Interviewer: The target is a transcription regulator AsnC/Lrp ligand binding domain-containing protein from unclassified Theionarchaea.

Its sequence is: MSFVSKCFENVHQILGIKVEPGTEDQIKKELKKAKEVAAVYTSLGEYDIIALLDIEDSKELTDFVVNKVRNLKGVIDTRTTLIKK

The starting minibinder is: PSPEEEEEGLELARHIVEISKMIESLRERRNLVEEILRMVRLPPRARRILERRLEIIRREIEAEDQ

Here is the predicted structure of the unmutated complex.
Amino acid sequence: MSFVSKCFENVHQILGIKVEPGTEDQIKKELKKAKEVAAVYTSLGEYDIIALLDIEDSKELTDFVVNKVRNLKGVIDTRTTLIKK
Amino acid sequence: PSPEEEEEGLELARHIVEISKMIESLRERRNLVEEILRMVRLPPRARRILERRLEIIRREIEAEDQ
Repeated sequence: MSFVSKCFENVHQILGIKVEPGTEDQIKKELKKAKEVAAVYTSLGEYDIIALLDIEDSKELTDFVVNKVRNLKGVIDTRTTLIKK
Repeated sequence: PSPEEEEEGLELARHIVEISKMIESLRERRNLVEEILRMVRLPPRARRILERRLEIIRREIEAEDQ
């Protein structure tokens, strides 16, 4: 079985998300529905969820983070890391 | 770590390695991997994957500087 290496070519951001305890599964479920999200992972440490984002436009990124992610019930804070390609 | 946490950590680590290969600048590759290692507490196997990737990038930077 060969490893498929073509995933995530279009990932432009990594989003760390801190959430209220017990809201992780629901928030991951909501994020997986969003077209902007390529992958979602559970994390231990400062951030509870890591999301890989595929957003080329900076205004769209700000809108997604501020108006979608931070409005999900249970989200306390976010941190965006930009990937320079 | 639970089996689910270990698998998700391995997936994240592998994907970060792949993303780092798509970045042209060696210093930006290093910065990405270092950021993830600082920000995320990974299960041991996943952490080793990123630590090995970081070693490779650091050696490439040293070679370029010579």

Designer: All structures and binding outcomes here are computed predictions, untested by experiment.

Interviewer: What happens with His15 to Arg and Met22 to Gln, in the binder's first helix?

Designer: Predicted affinity rises sharply, making this mutant the current lead. His15 lies against the target's Phe8 and hydrogen-bonds to its Tyr41, whereas Arg15 reaches its Leu52. Gln22 trades methionine's contacts with target Phe8 and Glu9 for a hydrogen bond to target Lys85, and binder Ile19 also leaves Phe8. An amide plausibly suits a lysine neighbour, but either mutation could account for the gain.

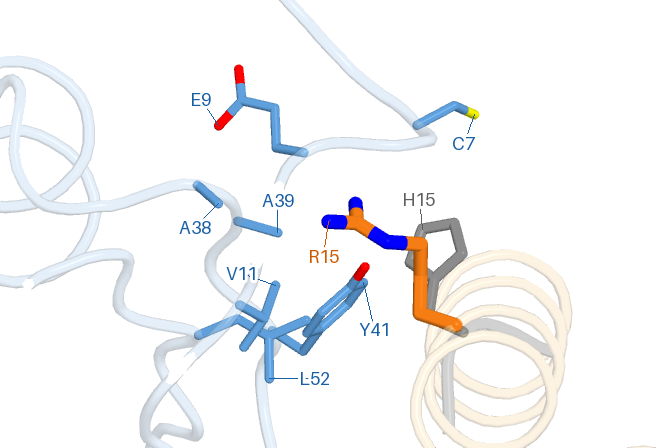
His15 to Arg, with the old side chain gray, the new one orange, and target residues including Tyr41 and Leu52 blue. Throughout, dashed lines are the polar contacts of just the one model drawn; only those that persist from model to model count as bonds in the text.

Interviewer: How about Glu24 to Asp in the loop, with Leu32 to Glu in the second helix?

Designer: That pair is expected to hurt badly. Glu24 only grazes target Lys85, as Leu32 does target Ile14, yet the mutant cannot be placed reliably. Such light contacts hardly explain it, though a charge beside hydrophobic Ile14 may be costly.

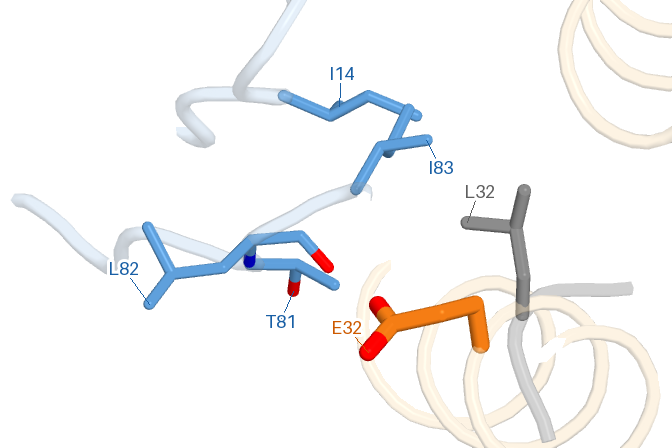
Leu32 to Glu, near target Ile14, Thr81 and Ile83.

Interviewer: And Gln22 to Ala, with Val40 to Gln in the loop after the second helix?

Designer: By the model, this mutant is far less likely to bind, and its position is uncertain. Alanine cannot make Gln22's hydrogen bond to target Lys85, and a polar amide replaces the valine resting on target Ile50. Either could matter.

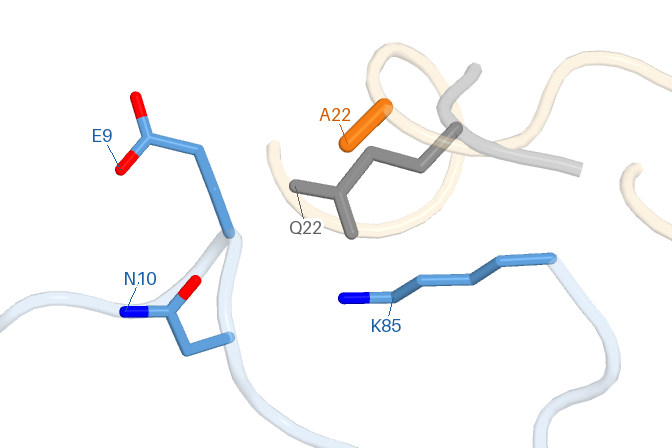
Gln22 to Ala, beside target Glu9, Asn10 and Lys85.

Interviewer: What about Glu35 to Asp and Met39 to Gln, both in the second helix?

Designer: Predicted affinity falls steeply, with no convincing complex. In the current lead, Glu35 forms a salt bridge with target Arg79 and a hydrogen bond with target Thr81, while Met39 leans on target Tyr47. Aspartate keeps the charge but may be too short, and glutamine is probably a poorer partner for the aromatic ring.

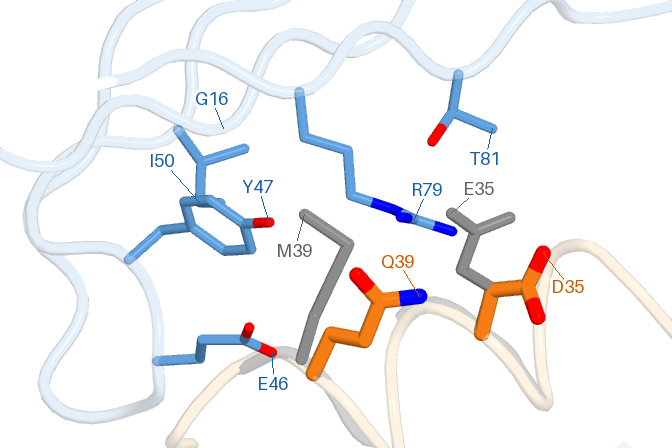
Glu35 to Asp and Met39 to Gln, overlaid on the earlier pose by target Tyr47, Arg79 and Thr81.

Interviewer: Suppose Glu35 to Asp comes with Gln22 to Met instead?

Designer: That is also expected to hurt greatly, and no dependable binding mode emerges. The shortened acid may again struggle to reach target Arg79, while restoring methionine removes the amide that bonds to target Lys85.

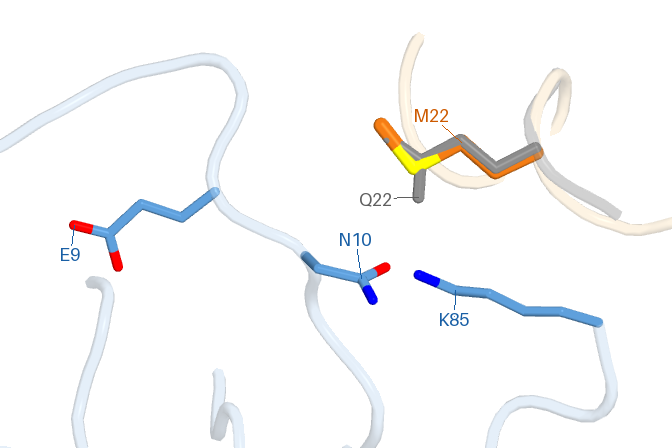
Gln22 to Met, overlaid on the earlier pose near target Glu9 and Lys85.

Interviewer: What do Leu26 to Ser and Asn31 to Arg do in the second helix?

Designer: They are expected to help, and both join the current lead. Neither original residue touches the target consistently, nor does Ser26. Arg31, however, hydrogen-bonds to the backbone of target Leu82, and binder Glu28 settles against target Lys84. Arginine's longer reach is a plausible cause, although the serine may contribute.

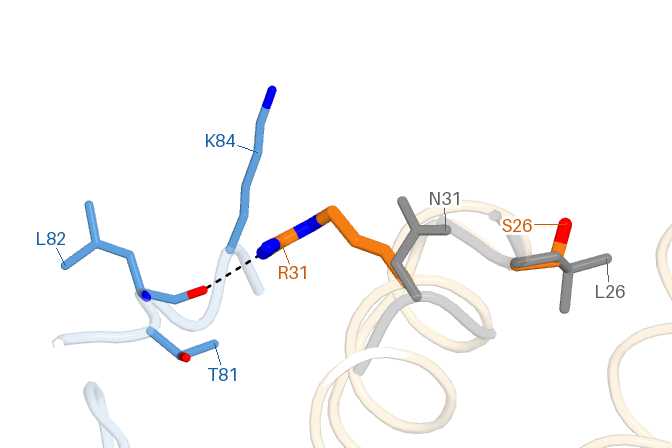
Leu26 to Ser and Asn31 to Arg, with target Thr81, Leu82 and Lys84.

Interviewer: Back in the first helix, what of Glu8 to Ser and Arg15 to Phe?

Designer: Binding becomes much less likely, by the model, which finds no trustworthy placement. Glu8 makes a salt bridge to target Lys28 and bonds to the backbone of target Thr42. In the current lead, Arg15 hydrogen-bonds to target Tyr41 besides touching Leu52. Short, neutral serine and nonpolar phenylalanine seem ill equipped to replace those polar links.

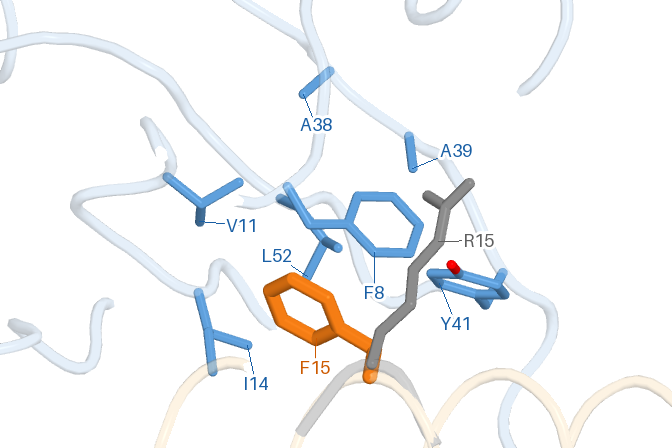
Arg15 to Phe, among target Phe8, Tyr41 and Leu52.

Interviewer: How does Glu18 to His, in the first helix, fare with Glu35 to Asp?

Designer: Predicted affinity falls. Position 18 stays peripheral, brushing target Glu9 instead of Phe8. Asp35 loses the salt bridge to target Arg79 and only skims Thr81, which supports the idea that the acid needs glutamate's length.

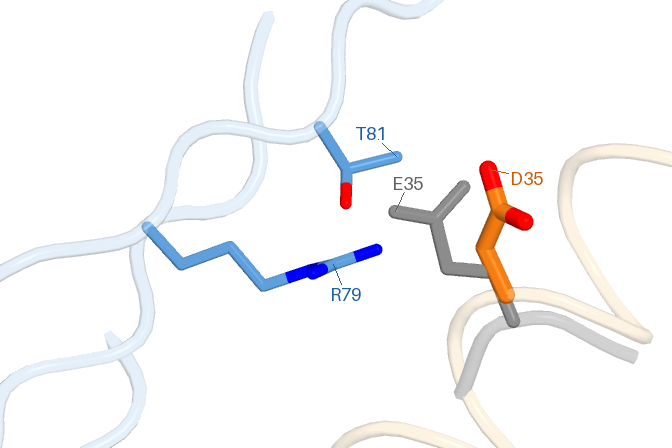
Glu35 to Asp, with target Arg79 and Thr81.

Interviewer: And Glu8 to Met together with Val40 to Gln?

Designer: A large drop in affinity is predicted, and the binder has no clear placement. Methionine cannot form Glu8's salt bridge with target Lys28, and glutamine brings a polar group to where valine meets target Ile50. The blame cannot be divided between them.

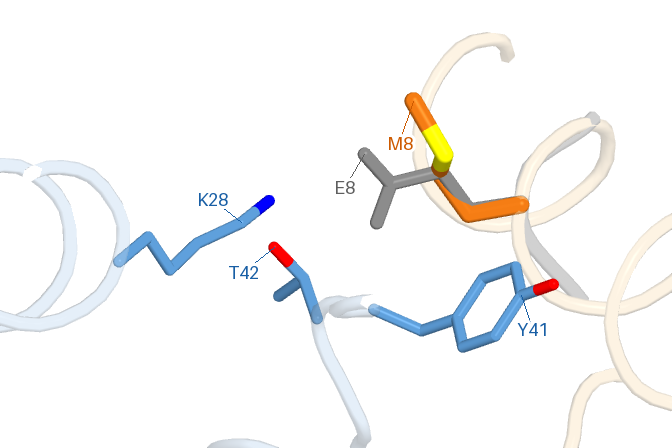
Glu8 to Met, overlaid on the earlier pose beside target Lys28, Tyr41 and Thr42.

Interviewer: What follows from Gln22 to Asn and Glu35 to Gly?

Designer: They are expected to hurt severely. The shorter Asn22 loses the hydrogen bond to target Lys85, and Gly35 gives up target Arg79 and Thr81. Binder Glu8 also slips off target Tyr41. Reach seems important at both positions, and glycine may loosen the helix too.

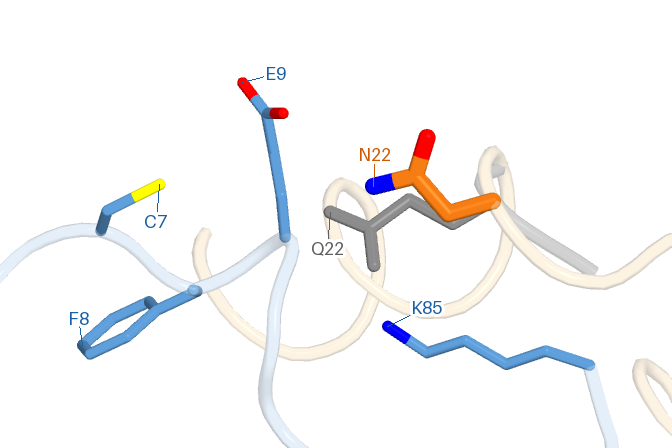
Gln22 to Asn, near target Phe8, Glu9 and Lys85.

Interviewer: What about Arg15 to Lys with Gln22 to Met?

Designer: This mutant is less likely to bind, by the model. Lys15 lies against target Phe8 and Tyr41, without arginine's hydrogen bond to Tyr41 or its contact with Leu52. Met22 returns to target Phe8 and Glu9, giving up the Lys85 bond. The new packing apparently does not repay what is lost, even with the positive charge preserved.

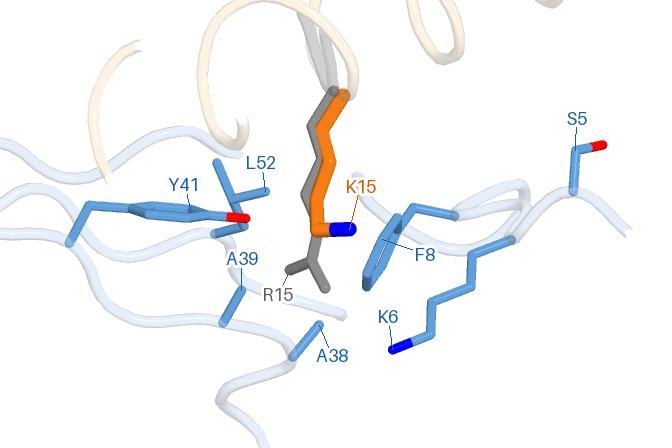
Arg15 to Lys, with target Phe8, Tyr41 and Leu52.

Interviewer: And Ile19 to Thr in the first helix, with Met39 to Phe?

Designer: Predicted affinity is about unchanged, so the current lead stays. Thr19 keeps target Ile83 but loses Val11. Phe39 retains target Tyr47 and adds Arg79, while binder Ile16 gains contact with target Ile14. Both mutations may be tolerated, or a gain may offset a loss.

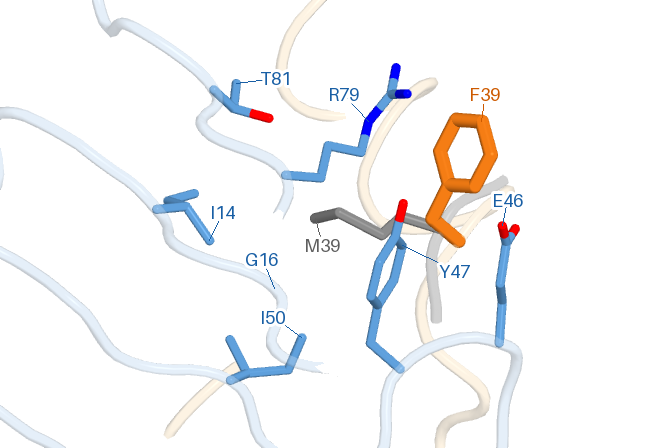
Met39 to Phe, beside target Tyr47, Ile50 and Arg79.

Interviewer: How do Arg15 to Leu and Glu18 to Tyr turn out?

Designer: Predicted affinity falls a long way. Leu15 touches target Phe8, Tyr41 and Leu52 but cannot hydrogen-bond through its side chain, and Tyr18 rests on target Glu9. Elsewhere, binder Glu8 loses its packing against Tyr41, and binder Glu24 loses a backbone hydrogen bond with target Lys85. The added local contact may come at the expense of the wider fit.

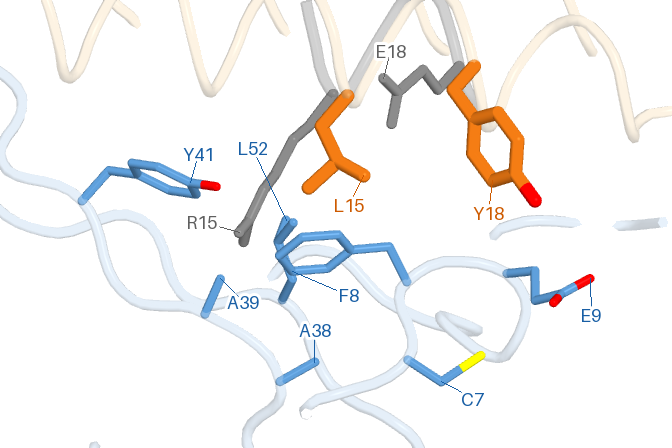
Arg15 to Leu and Glu18 to Tyr, with target Phe8, Glu9, Tyr41 and Leu52.

Interviewer: In the second helix, what about Arg38 to Glu and Met39 to Leu?

Designer: The model sees little difference, and neither is carried forward. Arg38 sits near the like-charged target Arg79, and glutamate should relieve that repulsion, but it finds no lasting partner. Leu39 keeps target Tyr47 and also meets Arg79, suggesting some latitude among hydrophobic side chains here.

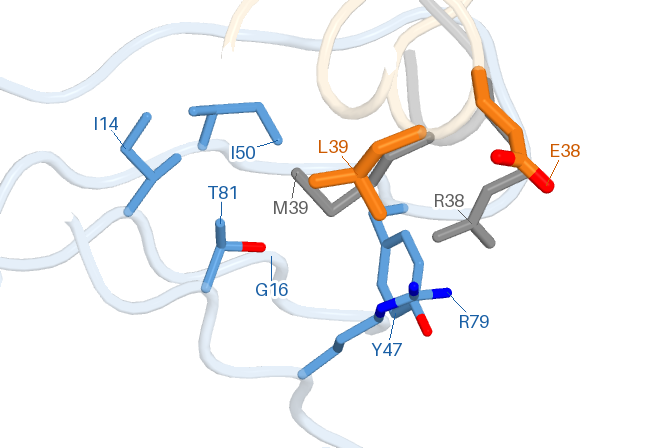
Arg38 to Glu and Met39 to Leu, near target Tyr47 and Arg79.

Interviewer: What happens with Ile16 to Glu in the first helix and Met39 to Trp?

Designer: The mutant is far less likely to bind, by the model, and lacks a credible docked position. Ile16 lightly touches target Ile14, so glutamate would put a charge by a hydrophobic surface. Tryptophan may also be too bulky for methionine's place against target Tyr47.

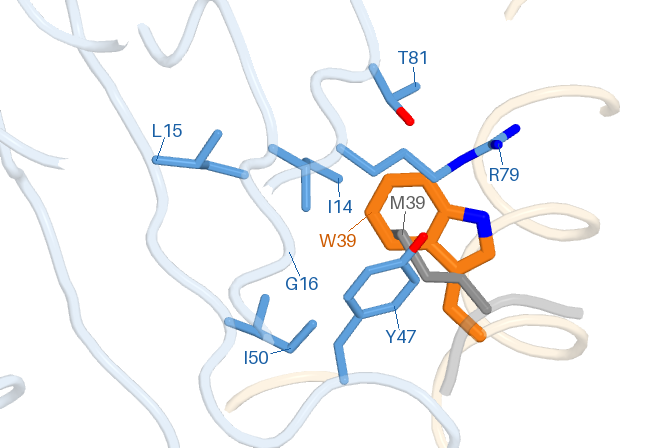
Met39 to Trp, among target Ile14, Tyr47, Ile50 and Arg79.

Interviewer: And Glu8 to Lys with Arg15 to Met?

Designer: These are expected to hurt a great deal, leaving the arrangement of the complex unresolved. Lys8 would face target Lys28 with a like charge where there was a salt bridge. Met15 might still reach target Leu52, but cannot donate arginine's hydrogen bond to Tyr41.

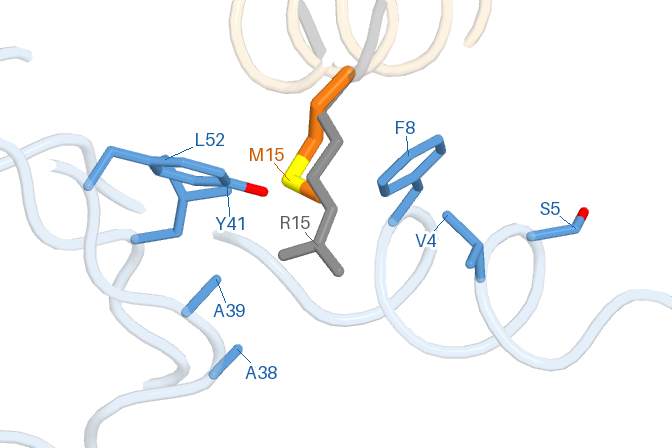
Arg15 to Met, near target Phe8, Tyr41 and Leu52.

Interviewer: What about Glu5 to Leu and Glu11 to Asp, early in the first helix?

Designer: Predicted affinity rises, and this mutant becomes the current lead. Glu5 scarcely reaches target Leu44, whereas Leu5 nestles against both Thr42 and Leu44. Asp11 keeps glutamate's contact with target Tyr41 and adds a hydrogen bond to it. Better hydrophobic contact, a better placed acid, or both could be responsible.

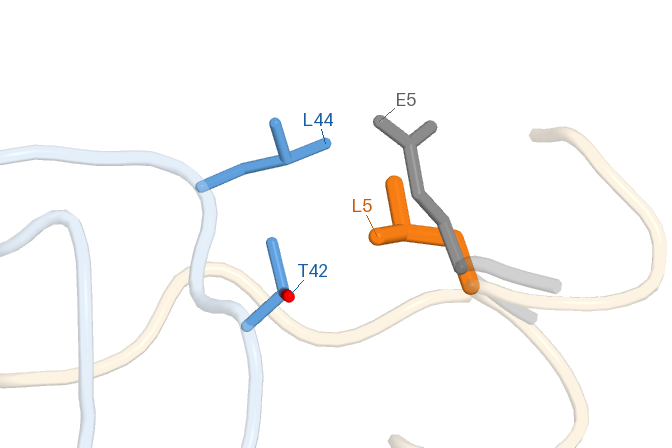
Glu5 to Leu, beside target Thr42 and Leu44.

Interviewer: Which design is best overall?

Designer: That one, with predicted affinity far above the start. It carries Glu5 to Leu, Glu11 to Asp, His15 to Arg, Met22 to Gln, Leu26 to Ser and Asn31 to Arg.

Its sequence is: PSPELEEEGLDLARRIVEISKQIESSRERRRLVEEILRMVRLPPRARRILERRLEIIRREIEAEDQ

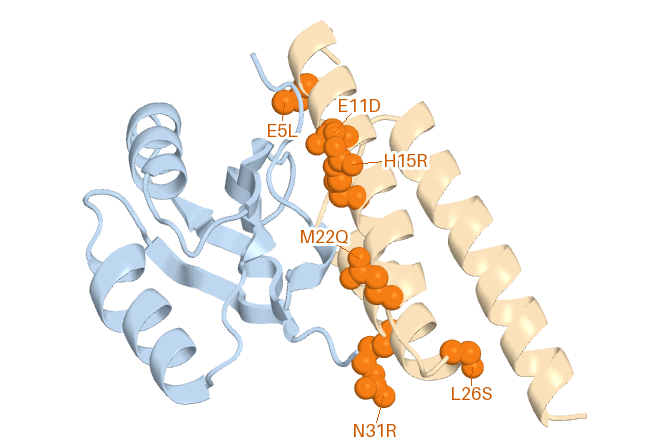
The final complex, with the target pale blue, the binder pale orange, and side chains that differ from the start as orange spheres.

Interviewer: So what does this target want from a binder?

Designer: The predictions favor hydrophobic side chains over the target's strands and nearby loops. Naming the binder first, Leu12 and Val40 cover Ile50, Ile36 meets Ile14, Ile19 and Ile23 meet Ile83, and Leu5 meets Leu44. Position 39, against target Tyr47, appears to accept methionine, leucine or phenylalanine.

They also favor polar groups of suitable length: Glu8 for target Lys28 and Thr42, Glu35 for target Arg79, Gln22 for target Lys85, and Asp11 for target Tyr41. Binder Glu24 and Arg41 add backbone hydrogen bonds to target Lys85 and Leu44. Arginine looks preferable at 15 and possibly at 31, though neither keeps its hydrogen bond in the final complex, so the reasons remain uncertain.

Because the mutations come in pairs, each individual preference is an inference. With that limit, the predictions argue against removing the negative charge at 8, shortening the side chain at 22 or 35, replacing Arg15 with a nonpolar residue, or putting charged or polar groups against the target's Ile14 and Ile50.